The target is a DUF4304 domain-containing protein from an unclassified Paenibacillus, and the sequence here may be just one domain of it. The site is a largely hydrophobic surface where strands meet a helical face, bordered by loops. Our binder is a 92-residue minibinder. All structures and binding effects that follow are predicted by computation; none is measured in a laboratory.

Target: MTANIQSSRWNTQYEVEFCFNTGIYMEELFGTVYLYPKPAFPTVVSSVLQIRGTELTKNGNWYKLTPDSSVEELKRRITKDISEYILPHLQQFEKVEDVIRVLELREKAGIYENPHHLPVLYYLIGEMEQAQARMTKVFNELELDSQKEFTAGLALRLGLEV

Starting binder: DKNLFKLFFSILYDVLKQFGINPYSFFVSYFEIAIGVVSKDPKGKKYVKKLEELLEELYSTPGYDPNDPEDQKKFKDIMEKVFETMEEYFND

Backbone model:
């Protein structure tokens, strides 16, 4: 299990705006939740708990680079944000249980996450009763037949029943 | 007159390296997003193939070591070509 920082955005040759994205890359989700080939390297778009750096810093500010920008001021701002907000956030995730805990908190807060993450993560740590209960909940709550078919297929691949 | 994209890369590379964060995977994700954006623009069609070739070249360098001078040089050379291609696209 790894975590990474990924981000970039720019608009023109005269102005570059960017922020960081964070995510918890979990190789074990490929072949289960994700049926696409895993990337050669960890990426935020292929990660669980995708949280933008501006959410972590709670100031909403993107970094901006123009020909008039102070390089040293910009480096100082980015360095401060990584050390005070981004790294401490990423360092709380040492094991799969840490990811599960935060996903459950976000679910209770009504924040959207891929509903298949929790049942598979419980499966990965050997909590089979929780994995079964969560998979059943996901299957029953999904509205589209194609989503139910995907969930049933996933359950079958893990030896679970829906 | 200044290549702002090269300056952007240099700033992020220096900062990420300071924290031991792998700058390689950061810019690979940028690559994938850039190809997606460029490929949706009709004028971007002639740049997509070059970007995809550079991305494939980057993927052929497994196990990037930020302390290995050969890996650093190869990574930097590829990223410079990416940013030059993006500059051409934006100026087209």
């Amino acid at each position: 299990m790894t975590a990474n920082i990924q981000s970039s955005r720019w608009n023109t040759q005269y102005e570059v705006e960017f922020c960081f994205n964070t995510g918890i890359y979990m190789e074990e989700l490929f072949g289960t939740v994700y049926l696409y080939p895993k990337p050669a390297f960890p990426t935020v778009v292929s990660s669980v708990l995708q949280i933008r750096g501006t959410e972590l810093t709670k100031n909403g500010n993107w970094y901006k680079l123009t020909p008039d920008s102070s390089v040293e001021e910009l480096k100082r701002r980015i360095t401060k944000d990584i050390s005070e907000y981004i790294l401490p956030h990423l360092q709380q995730f040492e094991k799969v249980e840490d990811v599960i805990r935060v996903l459950e908190l976000r679910e209770k807060a009504g924040i959207y996450e891929n509903p298949h993450h929790l049942p598979v993560l419980y499966y990965l740590i050997g909590e089979m009763e929780q994995a079964q209960a969560r998979m059943t909940k996901v299957f029953n709550e999904l509205e589209l037949d194609s989503q139910k078919e995907f969930t049933a297929g996933l359950a079958l691949r893990l030896g679970l029943e829906v | 007159d200044k290549n702002l994209f090269k300056l952007f890369f240099s700033i992020l590379y220096d900062v990420l390296k300071q924290f031991g964060i792998n700058p390689y995977s950061f810019f690979v994700s940028y690559f994938e997003i850039a190809i997606g954006v460029v490929s949706k623009d009709p004028k971007g069609k002639k740049y997509v193939k070059k970007l995809e070739e550079l991305l494939e070249e980057l993927y052929s360098t497994p196990g990037y070591d930020p302390n290995d001078p050969e890996d650093q040089k190869k990574f930097k050379d590829i990223m410079e070509k990416v940013f030059e291609t993006m500059e051409e696209y934006f100026n087209d």

At the start, the binder's first helix lies across the target's strand residues F18, F20 and L65 and helical residues V71, K75 and I78. Its second helix reaches target I5, F20 and F41. Each round edits the best design so far, called the reference, and is compared with it.

Round 1 makes the edits F5N and I21E. Binder F5, in the first helix, has no stable contact with the target, and I21, in the following loop, only grazes target I82 and L87. In silico, the pair should raise affinity for the target, and both edits enter the reference. N5 brushes target V16, while E21 makes no lasting contact. Elsewhere, binder S25 gains a hydrogen bond to target T2, and binder S29 meets target N4. Replacing underused greasy side chains with polar ones may help the binder settle, though we cannot apportion the credit.

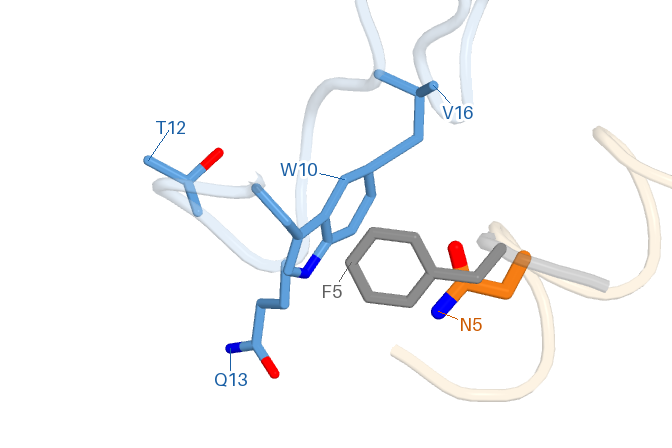
F5N beside target W10, T12, Q13 and V16, with the old side chain gray, the new one orange and target residues blue. Here and below, any dashes link polar atoms that lie close in one sampled model; the text follows the consensus of the predictions, so the two can differ.

Round 2 combines N22F and I78L. The binder's loop residue N22 lightly touches target M1 and L87; its own I78, in the fourth helix, has no steady partner on the target. The predicted effect is favorable for binding, so both edits are carried forward. Neither new side chain holds a target contact in this model. Binder P23 gains one with target T2, while binder L4 and L7 lose target L65. These contacts do not explain the gain.

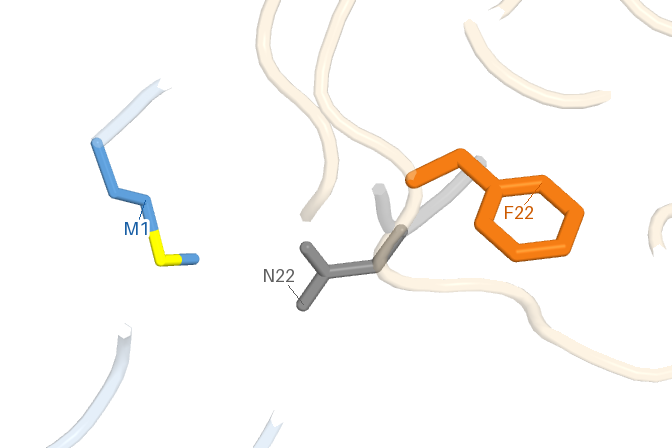
N22F with target M1.

Round 3 tries L7I in the first helix, where the leucine rests on target V71. With L7I, the predicted affinity stays about where it was, and the reference is unchanged. The isoleucine leans on target L65 instead, binder L4 regains L65, and binder F22 reaches target L87. This hydrophobic patch seems to accept either isomer.

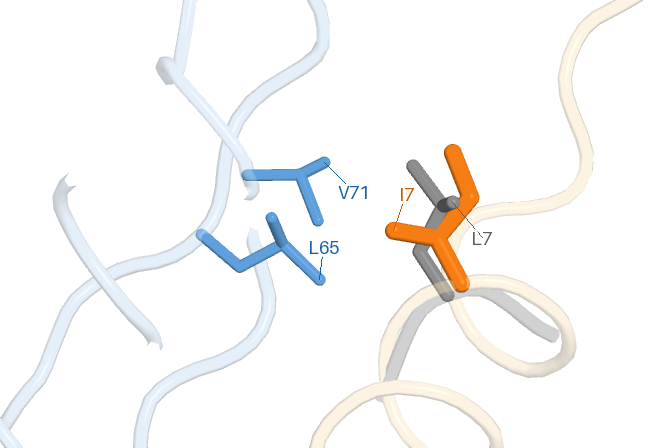
L7I with target L65 and V71.

Round 4 is L12R, at a first-helix leucine that lies against target I5. In silico, the edit should lower affinity greatly, and it is dropped. The binder can no longer be placed on the target with confidence. A likely reason is that arginine brings a charge onto a nonpolar strand surface, where shedding its water is costly.

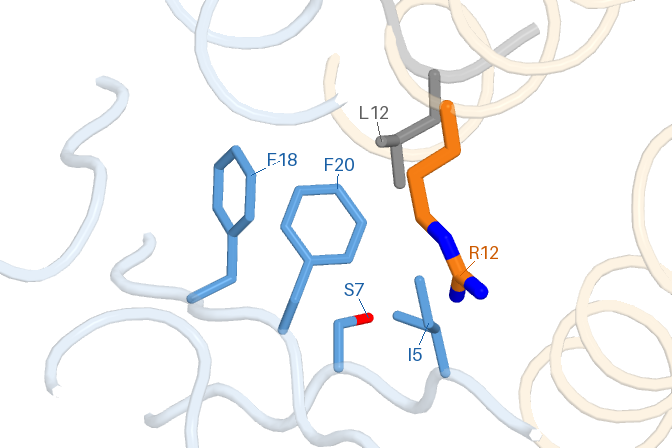
L12R with target I5, S7, F18 and F20.

Round 5 pairs L4F with F8V, both in the first helix. Binder L4 nestles among target Q13, Y14, E15, V16, T66 and P67, and binder F8 covers target V16 and F18. The computed effect is strongly unfavorable for binding, and neither edit is kept. F4 trades target E15 for L65, and V8 retains its partners and adds L65. Touching the same residues need not mean filling the same space: valine may leave a hollow, or the new ring may crowd the loops.

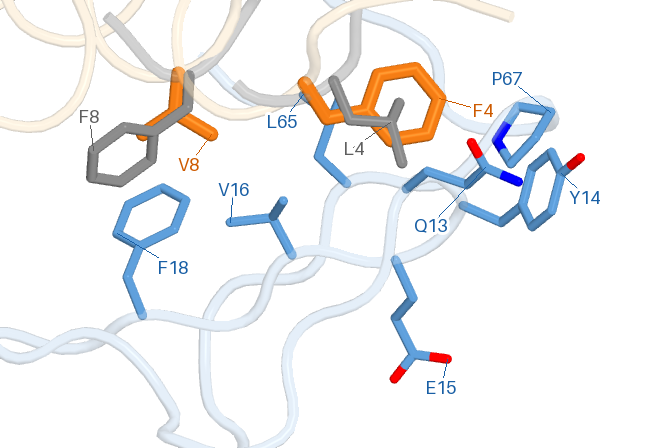
L4F and F8V with target Q13, Y14, E15, V16, F18, L65 and P67.

Round 6 tests L16R, at a first-helix leucine that only skims target I5. With L16R, the predicted affinity falls sharply, so leucine stays. The arginine finds no steady partner, binder V15 loses target K75, and binder F26 loses its side-chain packing against target A3 and N4. Since both helices are affected, L16 may support the binder's own packing beneath the interface.

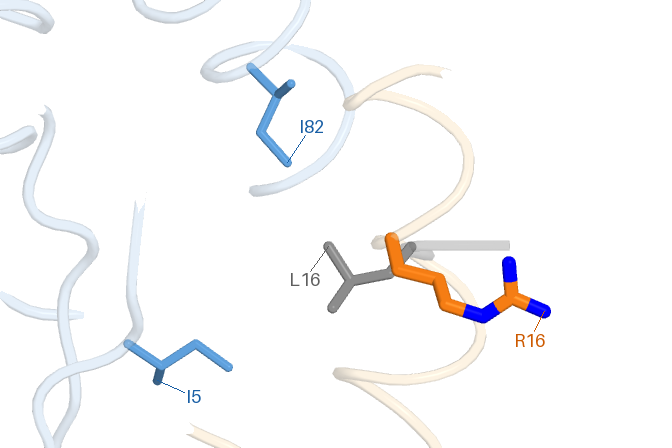
L16R with target I5 and I82.

Round 7 joins L4F to V28I. Binder L4 sits between the target's Q13–V16 stretch and its T66 and P67, while V28, in the second helix, touches target F41. In silico, these edits should lower affinity, and the reference stands. F4 gains target L65 and loses P67; I28 still meets F41. Both designs with F4 so far lose ground, which casts suspicion on the ring without isolating it.

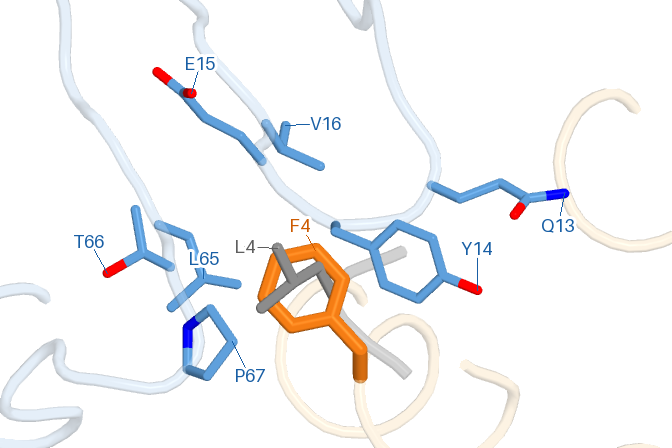
L4F with target Q13, Y14, E15, V16, L65, T66 and P67.

Round 8 brings V15F and F26L. In the first helix, V15 contacts target K75 and I78. In the second, F26 lies against target A3, N4, I5 and F20, with a backbone hydrogen bond to A3. The modelled effect on binding is very unfavorable, and the pair is discarded. L26 keeps all those partners, and F15 extends to target T79 and I82, but binder D14 loses its packing against target K75 and binder F19 loses T79. The larger residue may displace its neighbors, or the smaller one may underfill its site.

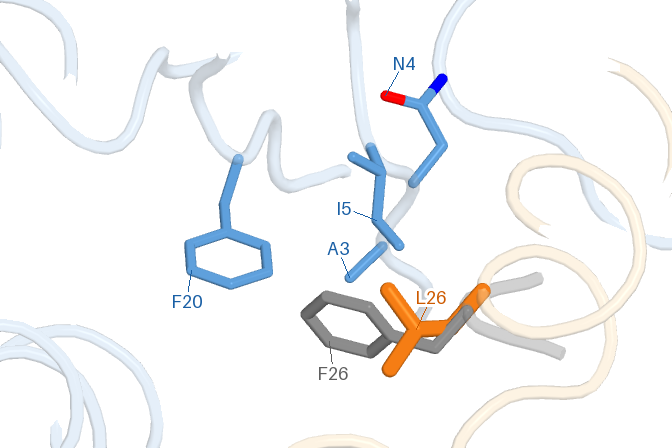
F26L with target A3, N4, I5 and F20.

Round 9 makes F8I alone, replacing the first-helix ring that covers target V16 and F18. With F8I, the predicted affinity drops steeply, and the edit is set aside. No reliable bound arrangement emerges. Isoleucine is hydrophobic too, so size and shape probably matter here: a broad, flat ring covers the strands in a way a short, branched chain cannot. That also fits the result with valine in round 5.

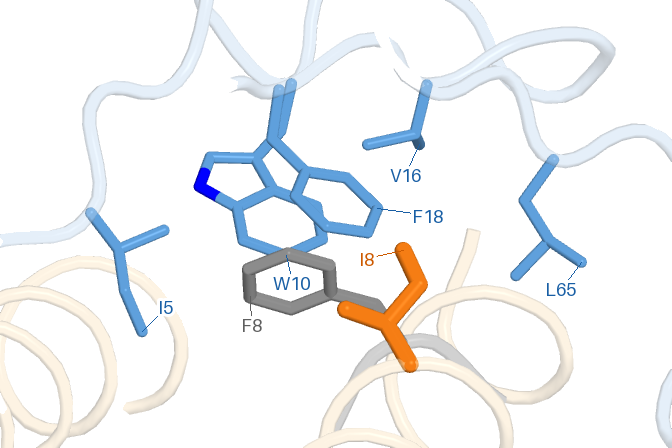
F8I with target I5, W10, V16, F18 and L65.

Round 10 introduces L4D and D14M in the first helix. Binder L4 is tucked against target Q13–V16, T66 and P67, and binder D14 forms a salt bridge with target K75. In silico, the pair should weaken binding severely, and it goes no further. The modelled complex is too uncertain to read contacts from. Aspartate would put a negative charge near target E15, and methionine cannot form the salt bridge; either could be costly.

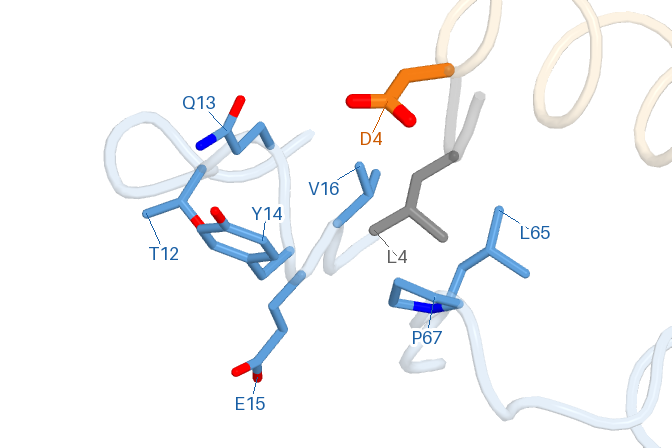
L4D with target T12, Q13, Y14, E15, V16, L65 and P67.

Round 11 is D1H, at the binder's N-terminus, where the aspartate touches target Q13. The predicted effect is essentially neutral for binding, and the reference keeps D1. Histidine only grazes Q13, and binder V15 picks up target T79. A chain end at the rim probably contributes little with either side chain.

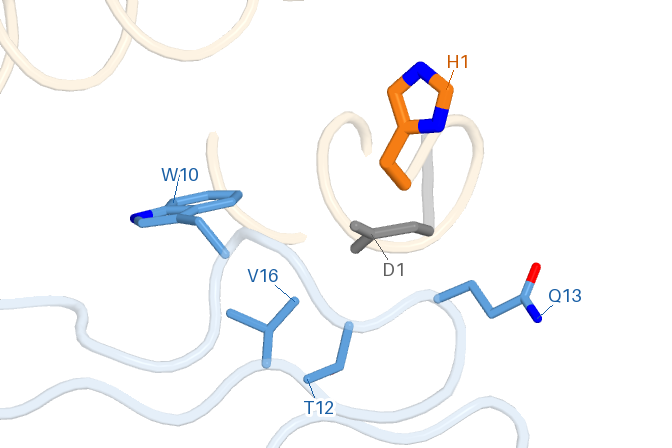
D1H with target W10, T12, Q13 and V16.

Round 12 makes S25D, early in the second helix, where the serine hydrogen-bonds to the backbone of target A3. With S25D, the predicted affinity rises, and this design becomes the reference. D25 now rests against target T43. Farther away, binder N3 takes over from D1 in touching target Q13, and binder L4 gains a backbone hydrogen bond to Q13 and contact with L65, giving up E15 and V16. Aspartate often stabilizes the start of a helix, so the gain may reflect a steadier helix as well as a reseated binder.

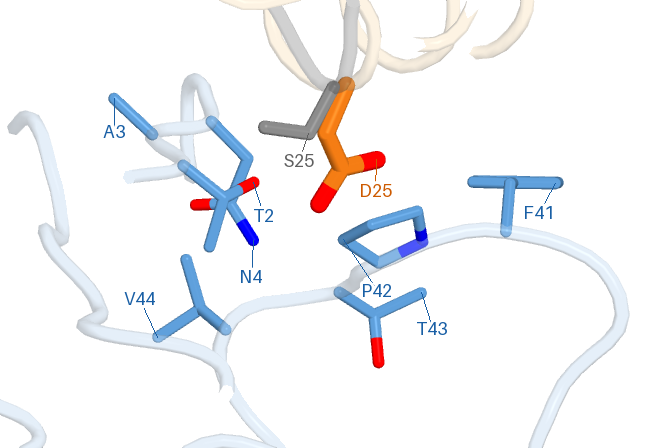
S25D with target T2, A3, N4, F41, P42, T43 and V44.

Round 13 tries L4V with F22N. Binder L4 now contacts target Q13, Y14, L65 and T66, and the loop residue F22 lies on target I82 and L87. In silico, these edits should lower affinity by a wide margin, so neither is adopted. V4 keeps the backbone bond to Q13 and shifts toward target E15, V16 and P67. N22 has no steady contact, and binder P23 loses target T2 and A3. Losing the hydrophobic cover of the target's helix plausibly hurts, although the shorter residue at position 4 may contribute.

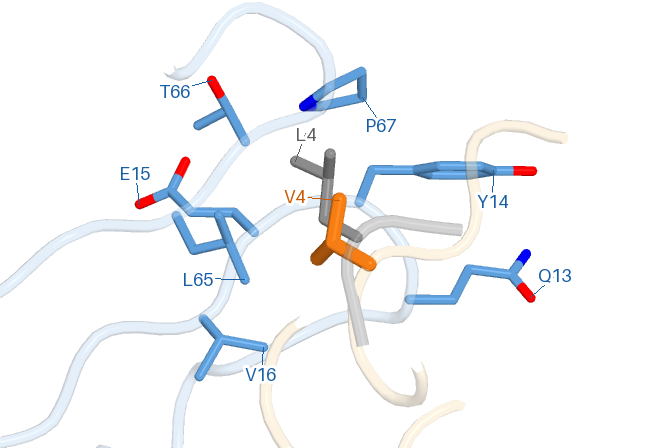
L4V with target Q13, Y14, E15, V16, L65, T66 and P67.

Round 14 combines L7I and V37Y. Binder L7 touches target L65 and V71, whereas V37, in the second helix, has no regular target contact. The computed effect is unfavorable for binding, and the reference holds. I7 keeps both partners and Y37 gains none, but binder L4 loses its backbone bond to target Q13. Because L7I was neutral on an earlier reference, the bulky tyrosine is the likelier cause, perhaps by disturbing the binder's fold.

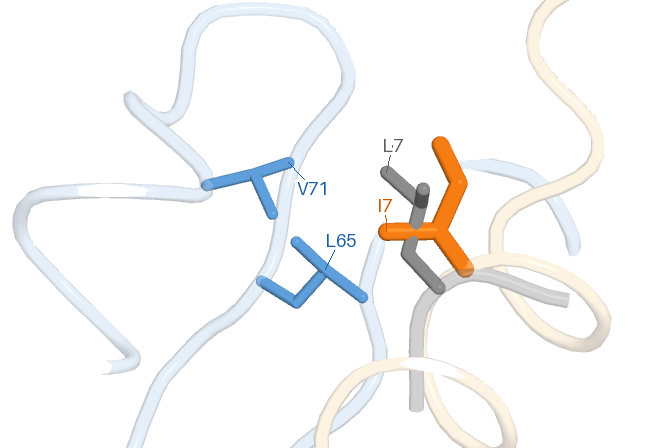
L7I with target L65 and V71.

Round 15 pairs L7Y and L12V in the first helix. Binder L7 lies on target L65 and V71, and binder L12 on target I5 and F20. With these edits, the predicted affinity falls, and both are left behind. Y7 retains the leucine's partners, but V12 loses F20 and hardly reaches I5. Taken with round 4, this suggests that position 12 needs length as well as nonpolar character, though the tyrosine may share the blame.

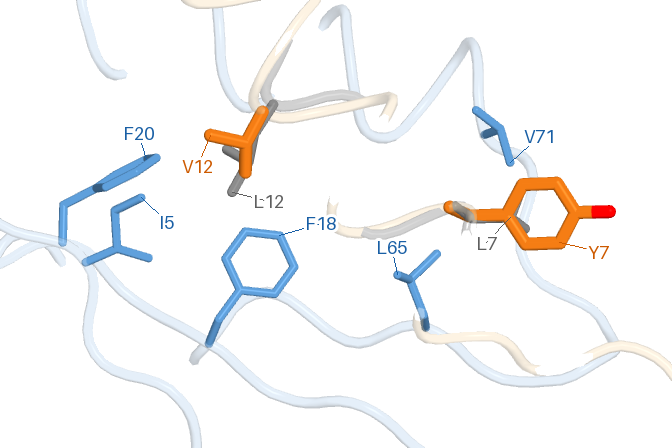
L7Y and L12V with target I5, F18, F20, L65 and V71.

Round 16 makes N5R and F19L. Binder N5 brushes target T12, Q13 and V16, and F19, just past the first helix, spreads over target T79, I82, S83 and L87. In silico, the pair should reduce affinity, and it is not retained. R5 remains peripheral, near target N11 and V16. L19 holds only I82, and binder Q18 loses its hydrogen bond to target T79. Reduced coverage of the target's helix is the more evident explanation, but it is not tested separately.

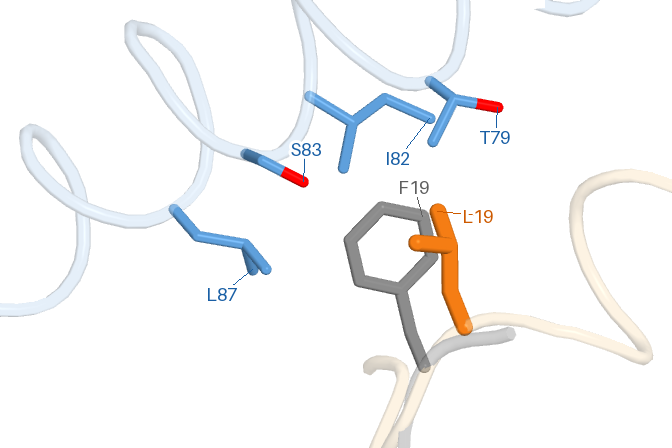
F19L with target T79, I82, S83 and L87.

Round 17 tests L4F with Y24W. Binder L4 contacts target Q13, Y14, L65 and T66 and shares a backbone bond with Q13; Y24, in the second helix, leans on target F41. The predicted effect is heavily unfavorable for binding, and the reference is unchanged. The model finds no trustworthy placement for the binder. Both edits add bulk at occupied sites, so crowding at either could be responsible.

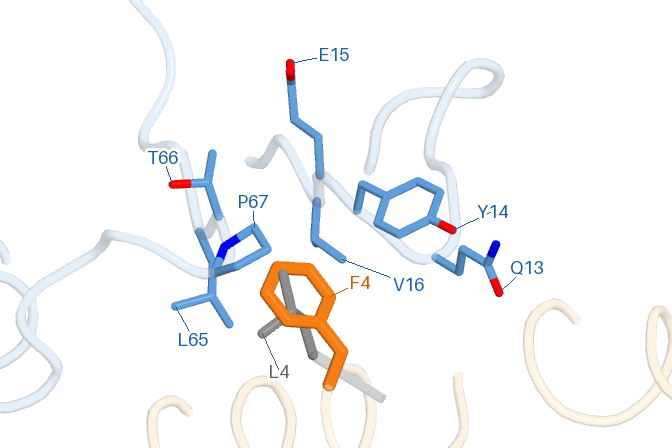
L4F with target Q13, Y14, E15, V16, L65, T66 and P67.

Round 18 combines K2I and F26L. Near the N-terminus, binder K2 just reaches target Q13 and Y14. Binder F26 sits on target I5 and F20, its backbone bonded to A3. With this pair, the predicted affinity falls a long way, and neither edit is kept. I2 makes no lasting contact. L26 preserves the ring's partners and adds packing against target A3 and N4, yet binder F8 loses target I5 and binder L4 loses its bond to target Q13. F26L also features in the large loss of round 8, suggesting that the ring matters, though it is never changed alone.

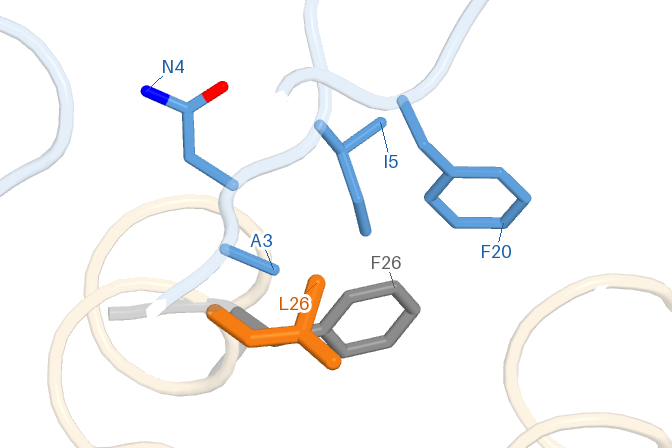
F26L with target A3, N4, I5 and F20.

The best design overall is the reference from round 12, carrying F5N, I21E, N22F, S25D and I78L. It is predicted to bind far better than the starting binder, with a confidently modelled interface.

Final binder: DKNLNKLFFSILYDVLKQFGEFPYDFFVSYFEIAIGVVSKDPKGKKYVKKLEELLEELYSTPGYDPNDPEDQKKFKDLMEKVFETMEEYFND

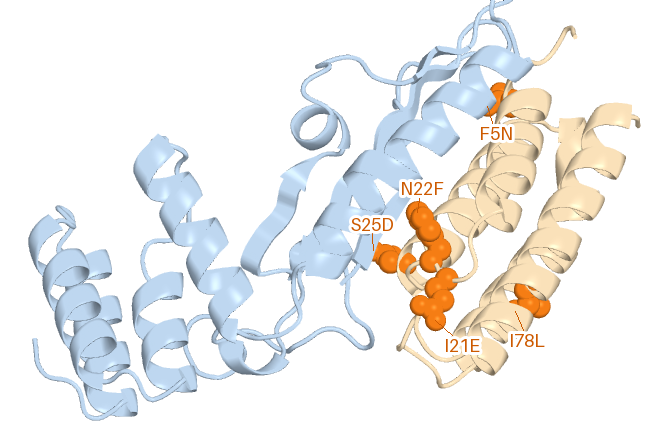
The whole final complex, with the target pale blue, the binder pale orange and side chains that differ from the start as orange spheres.

The predictions favor a closely fitted hydrophobic face with polar edges. Over the target's strands, they favor phenylalanine at binder position 8, covering target I5, V16 and F18, and leucine at 12, against target I5 and F20; single edits support both. Paired edits point, less firmly, to leucine at binder position 4 between the target's loops, valine at 15, and phenylalanines at 19 and 22 along the target's helix and at 26 over its strands. Binder position 7 appears to accept leucine or isoleucine.

At the edges, the favored design has aspartate at binder position 25 beside target T43, a salt bridge from binder D14 to target K75, and backbone hydrogen bonds to target A3 and Q13. Binder Y24, V28, Y59 and Y64 gather around target F41. The predictions argue against arginine at binder positions 12 and 16, against shrinking the interface rings, and, more tentatively, against extra bulk at position 4. They reward side chains that fit, and touching more of the target does not by itself make a better design.